The starting design was a nanobody directed at a STAS/SEC14 domain-containing protein from Hymenobacter. It sat with its CDR3 loop along a strand of the target, while CDR1, CDR2 and part of the framework met neighboring loops. All structures and binding outcomes described here were computed, and none was measured.

Target sequence: MLLSATQFSTGGTCAIHYEESAQWLHATWSGWIGHEEALQGAAGYLDQVEAHPSAFLLNNNLALRGPWFNSVDWLRHAWLPQAQRLGLRYIAHVVQADKGSDILSLTQAERMNGLLELQLFHDLAEAQDWLRSCQQQPSTPSGAASLTCRQDS

Starting nanobody sequence: QVQLVESGGGLVQAGGSLKVSCAASGRTSDIYLSAWFRQAPGKEREFVSGINRDGRTYYADSVKGRFTISRDNTKNTVSLQMDSLKPEDTAVYYCAAVELEYLSPGHPRPKFYWGQGTQVTVSS

This is the structural model for those sequences.
Amino acid sequence: MLLSATQFSTGGTCAIHYEESAQWLHATWSGWIGHEEALQGAAGYLDQVEAHPSAFLLNNNLALRGPWFNSVDWLRHAWLPQAQRLGLRYIAHVVQADKGSDILSLTQAERMNGLLELQLFHDLAEAQDWLRSCQQQPSTPSGAASLTCRQDS
Amino acid sequence: QVQLVESGGGLVQAGGSLKVSCAASGRTSDIYLSAWFRQAPGKEREFVSGINRDGRTYYADSVKGRFTISRDNTKNTVSLQMDSLKPEDTAVYYCAAVELEYLSPGHPRPKFYWGQGTQVTVSS
């Protein structure tokens, strides 16, 4: 179910779906995404997750271009605490294998705390499998024990 | 298993130039990405510039056009040429190297190695 679609003046896009069979939000980014576009799309997620709660986010950057990593400071300090308060616990980031900027940006985000787990993937299938494995886990109050939701390592 | 040593920091006047270098040793063949971060007093460490294994470069908006990252694969050295320096560039500059540890072919985990840092001071 499409919840929102944003076309930025730069030509980039952010679409947010609720995947009813999977029970997670799926954000898809495409085209040029810089600081302002990333902020707007991330804020749009907060509106959608408030109306359609889920602990799980599939974030798809496979078609993303541009320097979105310049928004990481805002994401860490403003966005993420709000997303966690709204119930977000698991983020699967699907990133292009040849885009080092996405990996650097996620490293800056990994210092957030033990209430949320973020993991990187090169393809949607592995990201989806990981999110499903997290859905099969009992609720646990664990920080660095983010591995409690996956057993394939 | 990777050790990083920065050099080339110092004091320079605003508008001047400085080059910092990072020598990698140990098991360097698995480095996916090399990068420079910086930390000013009272601030969090921030990304400055990076270079992939394939030579693609990345720059933070605050330094783009003034800083140039480069790599010498024969010396396992990554350098940052800093031109048109401003007092706002004053920070400890850290070299980082990133390896990808694969849990499965589509599931990487980044592992970071950090240098000890080198001080860059830009006077007005």

Numbering runs sequentially along each chain and follows no antibody scheme. In the binder's CDR3, Gly106, His107 and Pro108 lay along target residues Gln119 to His122, and Ser104 hydrogen-bonded to target Glu126. In CDR2, Arg56 formed a salt bridge with target Asp98 but also sat near the positive charge of target Lys99, while Tyr58 rested on target Gly100 and Ser101. Each variant made replacements in the best binder so far, called the reference, and was compared with it.

L100W+P108V scored above the starting design and became the reference. Binder Leu100 had only grazed target Ile103, whereas the larger Trp100 lay against target Val95, Ser105, Leu120 and His122. Val108 kept the proline's contacts with target Leu120, Phe121 and His122 and added a backbone hydrogen bond with Leu120, plausibly because valine has the amide hydrogen that proline lacks. Binder Tyr32 and Tyr58 lost hydrogen bonds to the target backbone. Either replacement, or both, could have produced the gain.

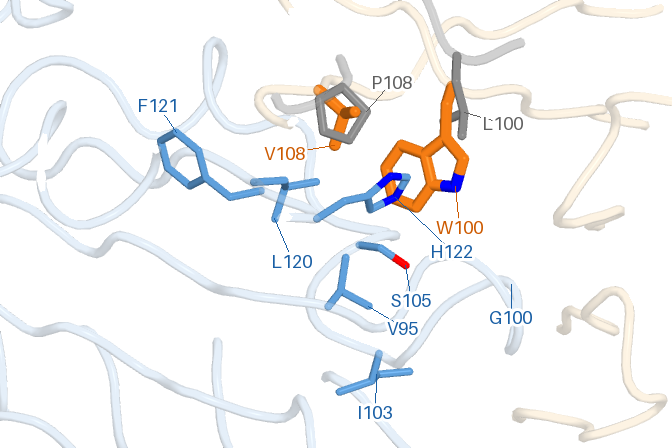
L100W+P108V is shown with old side chains in gray, new ones in orange, and target residues including Val95, Leu120, Phe121 and His122 in blue. Each close-up shows one of several predicted models, with close polar atoms joined by dashes; the text follows the consensus of the predictions, so the two can differ.

With L33I+H107Y, predicted binding was much weaker. In the reference, binder Leu33 touched target Leu106, and His107 hydrogen-bonded to target Gln119 while leaning on target Phe121. The variant could not be placed reliably, so its contacts cannot show which replacement was responsible.

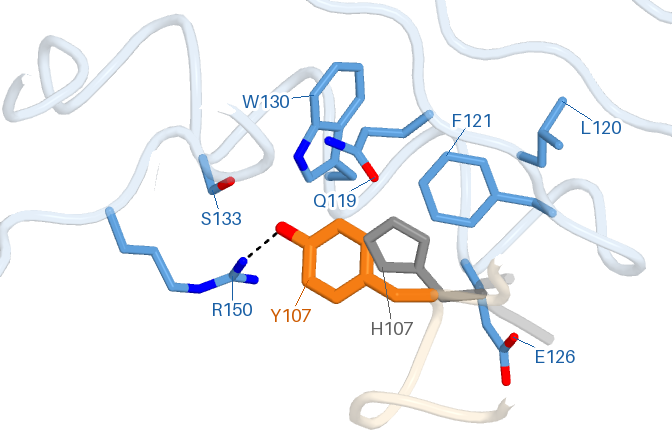
H107Y is shown near target Gln119, Phe121, Glu126 and Trp130.

V108N scored far below the reference. Binder Val108 had nestled against target Leu120, Phe121 and His122, and with asparagine no dependable binding arrangement emerged. The two side chains are similar in size, which suggests that a polar amide suited this largely nonpolar patch poorly.

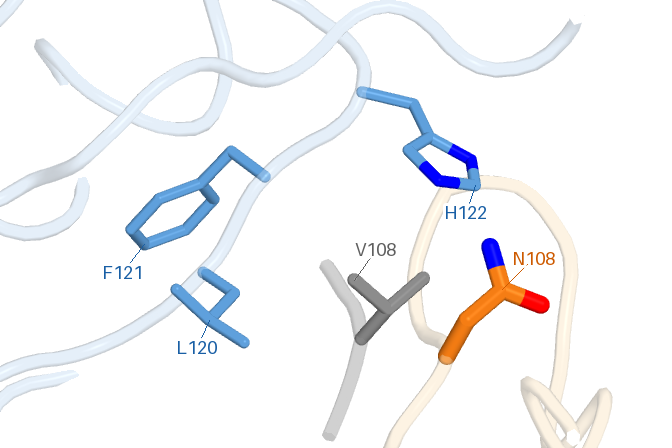
V108N, laid onto the earlier design's pose, appears beside target Leu120, Phe121 and His122.

H107Y on its own weakened predicted binding. The tyrosine still touched target Gln119 and Phe121 but lacked the histidine's hydrogen bond to Gln119. The binder shifted, and its Ser104 and Gly106 lost their hydrogen bonds to the target. The smaller histidine ring, with its hydrogen-bonding nitrogens, probably fitted this spot better.

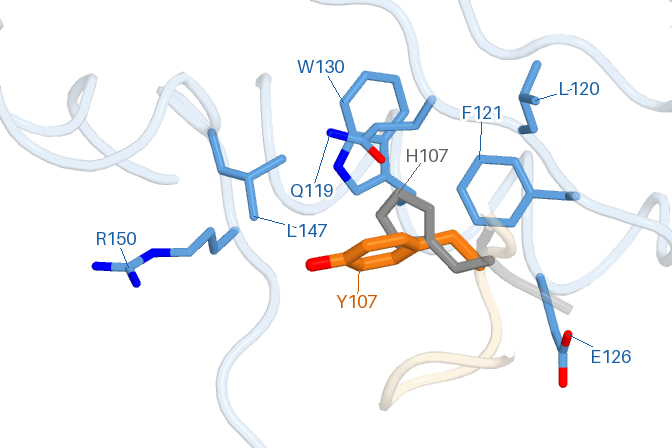
H107Y appears with target Gln119, Leu120, Phe121 and Trp130.

Y59R+F112L scored below the reference. Binder Tyr59 had brushed target Asn70 and Ser71, and Arg59 made similarly faint contact with target Phe69. At position 112, the phenylalanine's contact with target Gln108 gave way to a leucine contact with target Thr107. Both replacements removed an aromatic ring, but neither can be singled out.

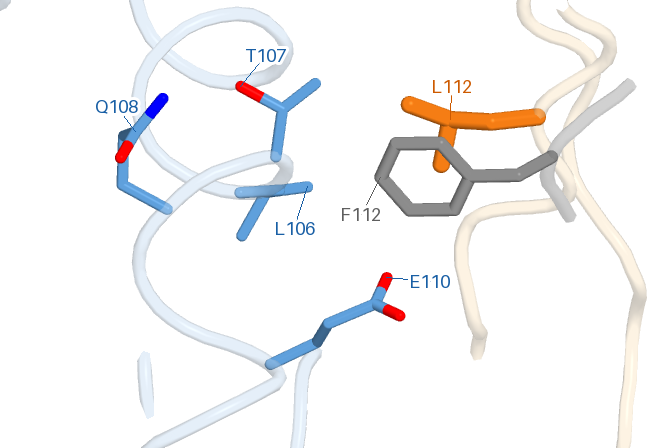
F112L is drawn with target Leu106, Thr107, Gln108 and Glu110.

Predicted binding was weaker with L103E. Neither leucine nor glutamate at this CDR3 position held a lasting contact with the target. The binder even gained contacts elsewhere, including a hydrogen bond from its Glu44 to target His77, so the contacts do not explain the result.

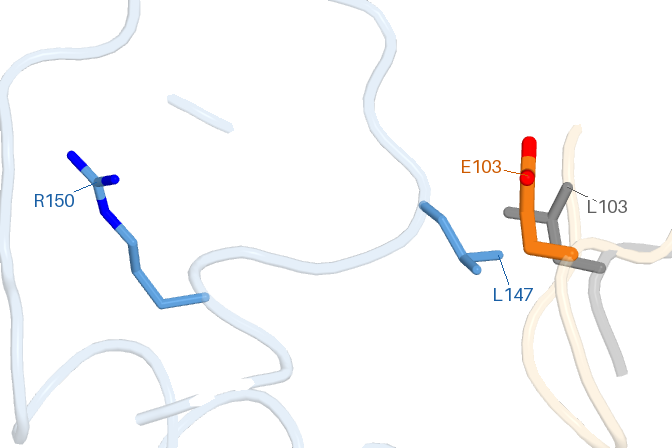
L103E is shown with target Leu147 and Arg150.

R56Y+L103D gave stronger predicted binding and became the reference. Binder Arg56, which by now rested on target Pro67, became a tyrosine covering both Gly66 and Pro67 of that loop. A flat ring suits the exposed backbone of glycine and the nonpolar ring of proline. Asp103 formed a salt bridge with target Arg150, and binder Tyr32, Tyr59 and Tyr102 gained hydrogen bonds. This variant alone could not apportion the credit.

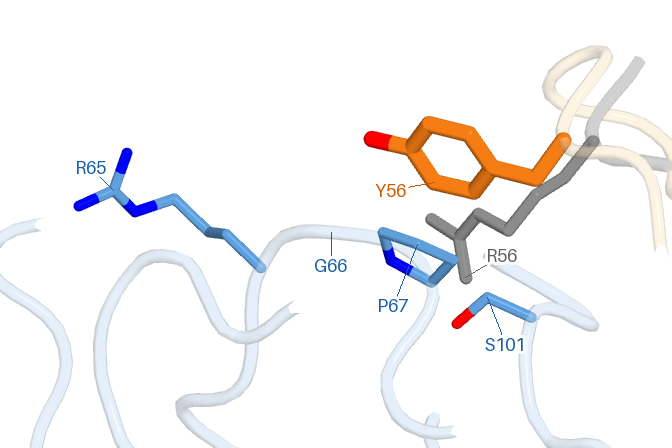
R56Y is shown beside target Arg65, Gly66, Pro67 and Ser101.

D103L, which restored the original leucine, scored above the reference and was carried forward. The salt bridge to target Arg150 disappeared, as did the hydrogen bond from binder Tyr32 to target Ser105, and Leu103 found no steady partner. These losses do not account for an improvement, although exposed salt bridges often contribute little. The new reference differed from the L100W+P108V design only by R56Y, which identified the tyrosine as the useful half of the preceding pair.

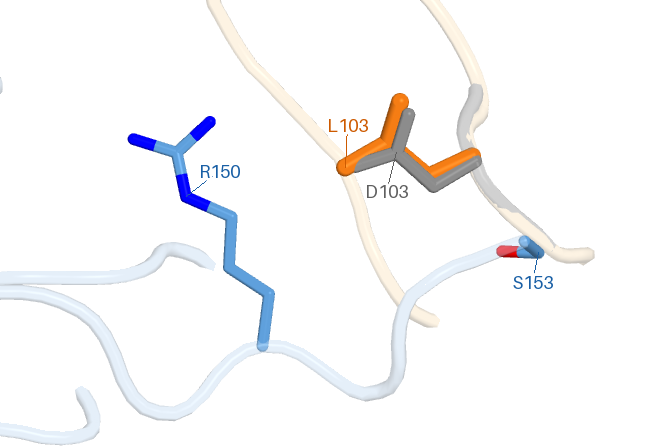
D103L appears with target Arg150 and Ser153.

P105R+G106S left predicted binding about the same, and the reference stood. Arg105, like the proline, only skimmed target Glu126. Ser106 preserved the glycine's backbone hydrogen bonds to target His122 and Glu126 and added bonds to target Asp123 and Glu126. Those gains may have been offset, since binder Phe47 left target Leu106 and binder Val108 left target Phe121.

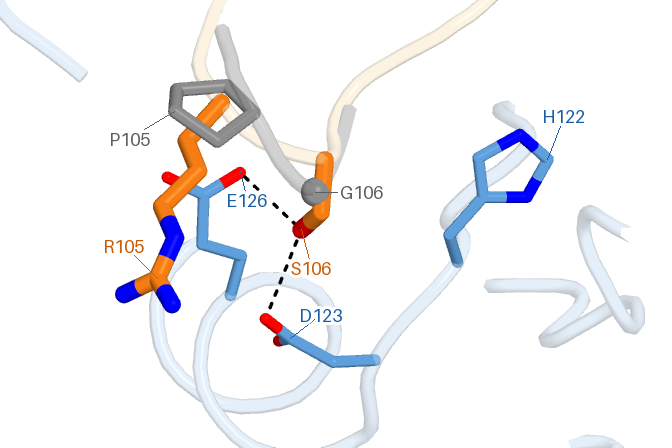
P105R+G106S is drawn with target His122, Asp123 and Glu126.

The variant Y58E+P105R scored below the reference. Binder Tyr58 had lain against target Pro67, Phe69, Asn70 and Ile103 and hydrogen-bonded to the backbone of target Ser101. In a shifted pose, Glu58 touched target Gly66, Pro67 and Ser101 without that bond, and binder Leu33 and Phe47 came away from target Leu106. Arg105 made only glancing contacts, so the lost ring was the likelier cause, though the pair could not prove it.

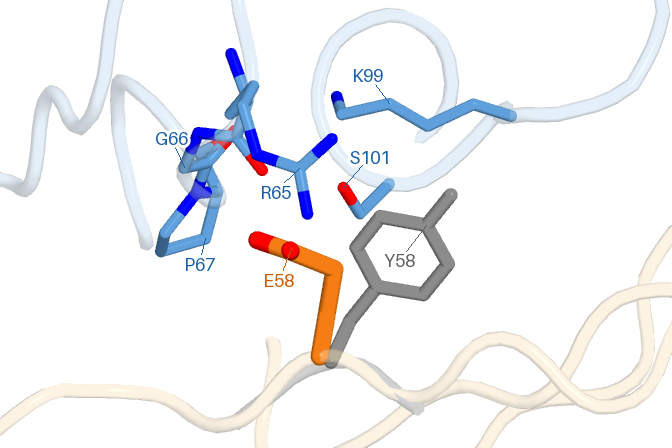
Y58E is shown near target Gly66, Pro67 and Ser101, with the old binder laid onto the new pose.

P105R alone scored about level with the reference and was not kept. Where the proline had hardly reached target Glu126, the arginine formed a salt bridge with target Asp152. Meanwhile, the hydrogen bonds linking binder Ser104 and Gly106 to the target were lost. The loop appeared to exchange one set of polar contacts for another of similar worth.

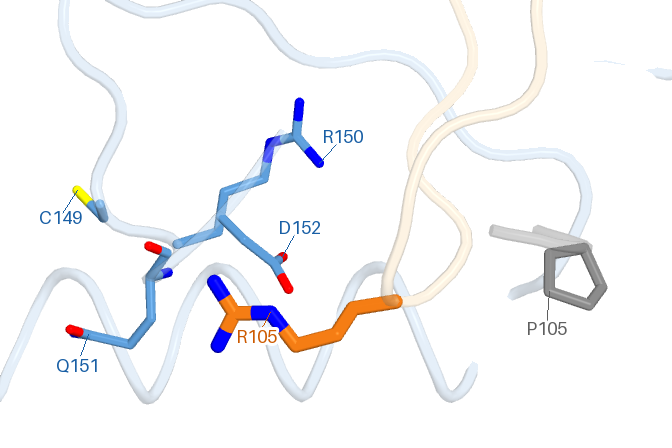
P105R is shown near target Arg150, Gln151 and Asp152, with the old binder laid onto the new pose.

V108I+P110F made predicted binding much weaker. Ile108 kept the backbone bond with target Leu120 but lost target Phe121. Phe110 reached target Ile103, Leu106 and Thr107 as well as the proline's partner, Leu120. The binder shifted, however, and its Tyr56 left target Gly66 and Pro67. Extra bulk in CDR3 may have won local contact at the expense of the CDR2 fit.

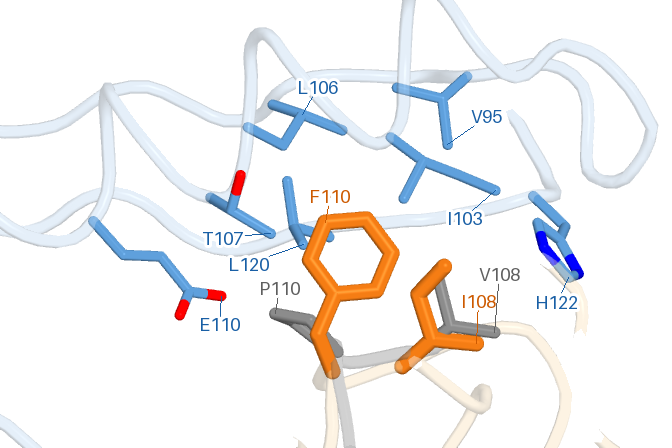
V108I+P110F appears among target Ile103, Leu106, Thr107, Leu120 and His122.

By itself, Y58E scored far below the reference. The glutamate only grazed target Pro67, Asn70 and Ser101, giving up the tyrosine's contacts with target Phe69 and Ile103 and its hydrogen bond to the target backbone. This isolated position 58 as important, probably because a charged, flexible side chain cannot cover a partly nonpolar surface as a ring does.

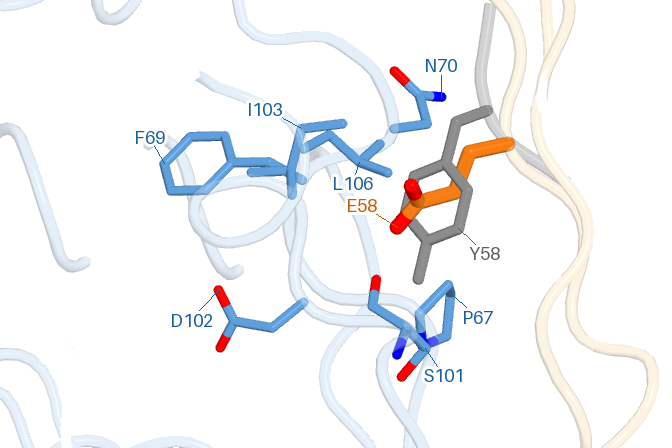
Y58E is drawn with target Pro67, Phe69, Asn70, Ser101 and Ile103.

For D54L+G106Y, predicted binding was far weaker. Binder Asp54 had touched target Lys99, a residue of opposite charge, whereas Leu54 had no lasting partner. Tyr106 kept the backbone bond with target His122 and pressed against target Asp123 and Glu126, but neither it nor binder Ser104 hydrogen-bonded to Glu126. Binder Lys64 also lost its bond to target Asn70. Either replacement could have contributed.

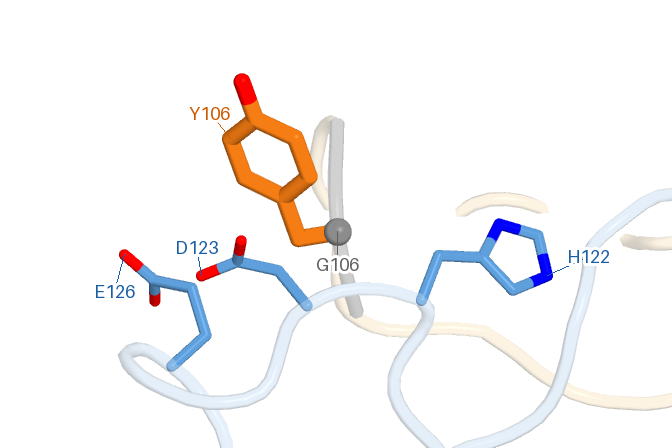
G106Y is shown beside target His122, Asp123 and Glu126.

G106Y+V108F scored far below the reference. Tyr106 again lacked the backbone bond to target Glu126. Phe108 retained the valine's contacts and extended to target Val95, while binder Trp100 lost target Val95 and His122. The phenylalanine may have competed with the tryptophan for space, though its own cost was not isolated.

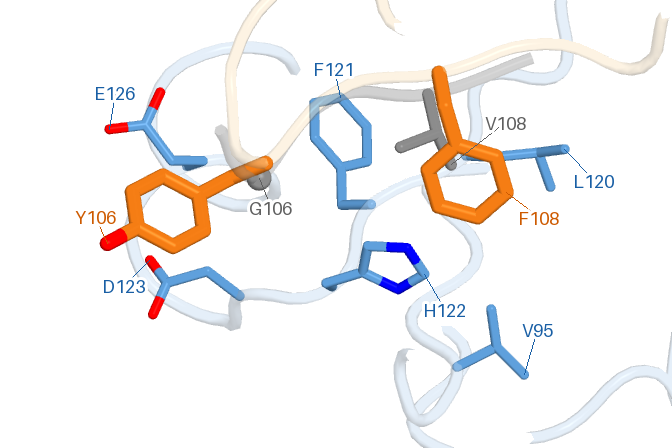
G106Y+V108F appears with target Val95, Leu120, His122 and Glu126.

G106Y alone also gave much weaker predicted binding, so it needed no second replacement to cause a large drop. The backbone bond with target His122 survived, but the one to target Glu126 was lost, and binder Phe112 left target Leu106. Because P105R had lost the same Glu126 bond without penalty, the likelier explanation is that a bulky ring fitted poorly where glycine, and apparently serine, could sit.

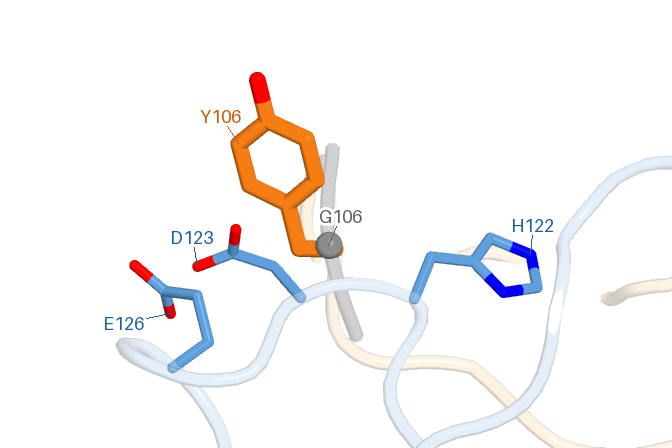
G106Y is drawn with target His122, Asp123 and Glu126.

With Y56S, the variant scored far below the reference. Binder Tyr56 had covered target Gly66 and Pro67 and hydrogen-bonded to the backbone of target Arg65, and the short serine held none of these contacts. The pose moved, with binder Tyr58 losing target Asn70 and Ile103, and binder Tyr59 losing its backbone bond with Asn70. The ring's reach seems to have helped seat the rest of CDR2.

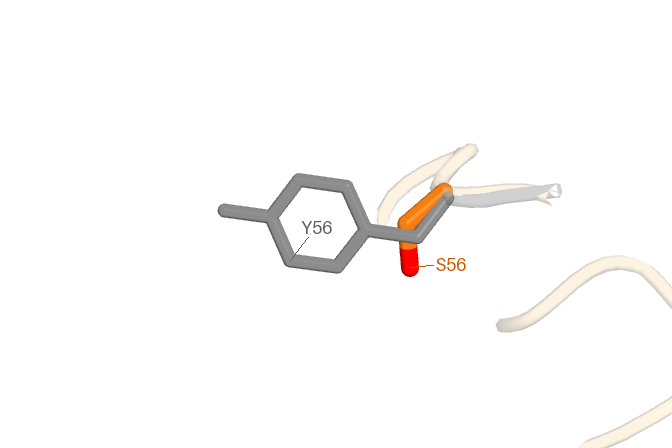
Y56S is shown with the old binder laid onto the new pose and no target residue near enough to draw.

D54I+V108G greatly weakened predicted binding. It removed both the aspartate beside target Lys99 and the valine side chain that had rested on target Leu120, Phe121 and His122. Glycine may also have loosened CDR3, but the variant had no trustworthy placement from which to judge either replacement.

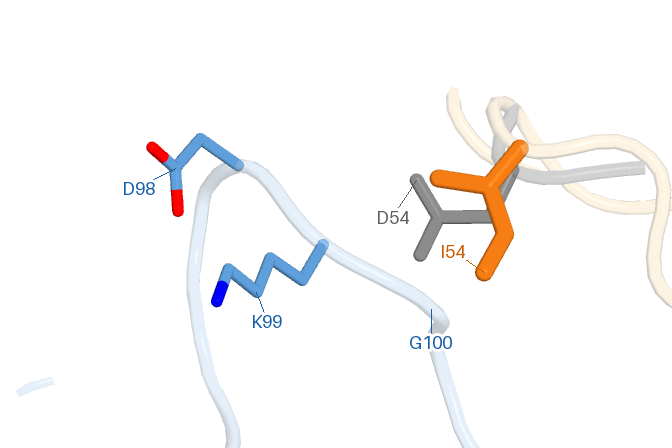
D54I, laid onto the earlier design's pose, appears near target Asp98, Lys99 and Gly100.

The best design overall was the reference established by D103L, which differed from the start by R56Y+L100W+P108V. Its predicted binding was far stronger than that of the starting design, and its interface was modelled with confidence.

Final nanobody sequence: QVQLVESGGGLVQAGGSLKVSCAASGRTSDIYLSAWFRQAPGKEREFVSGINRDGYTYYADSVKGRFTISRDNTKNTVSLQMDSLKPEDTAVYYCAAVEWEYLSPGHVRPKFYWGQGTQVTVSS

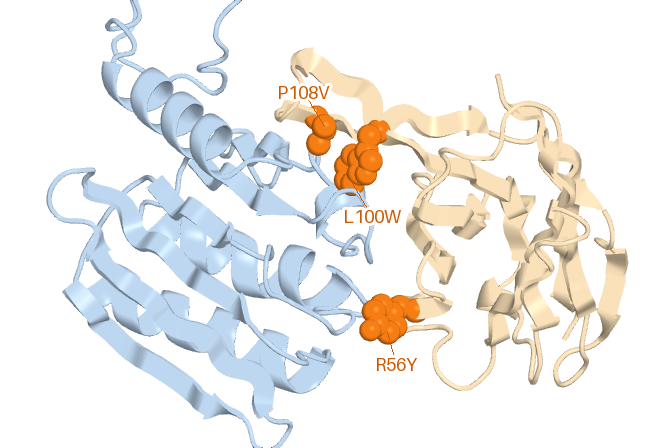
The whole final complex is shown with the target in pale blue, the binder in pale orange, and side chains that differ from the start as orange spheres.

The predictions favored a binder that held two regions of this target together. Against the target loop from Arg65 to Asn70, they favored tyrosines at binder positions 56 and 58, each offering a broad ring and a hydrogen bond to the target backbone. Along the target strand from Gln119 to His122, they favored a small residue at binder position 106, histidine at 107, and a compact nonpolar valine at 108 whose backbone could pair with the strand. That valine came together with tryptophan at 100, which covered target Val95, Leu120 and His122.

Binder position 105 tolerated arginine without benefit. The choices to avoid, by these predictions, were a short serine at 56, an acid at 58 or 103, tyrosine at 106 or 107, and a polar asparagine at 108. Larger side chains at 108 and 110 also fared poorly, though they were tried only in pairs. An added salt bridge or a wider local contact did not by itself signal stronger predicted binding, especially when the rest of the interface moved to accommodate it.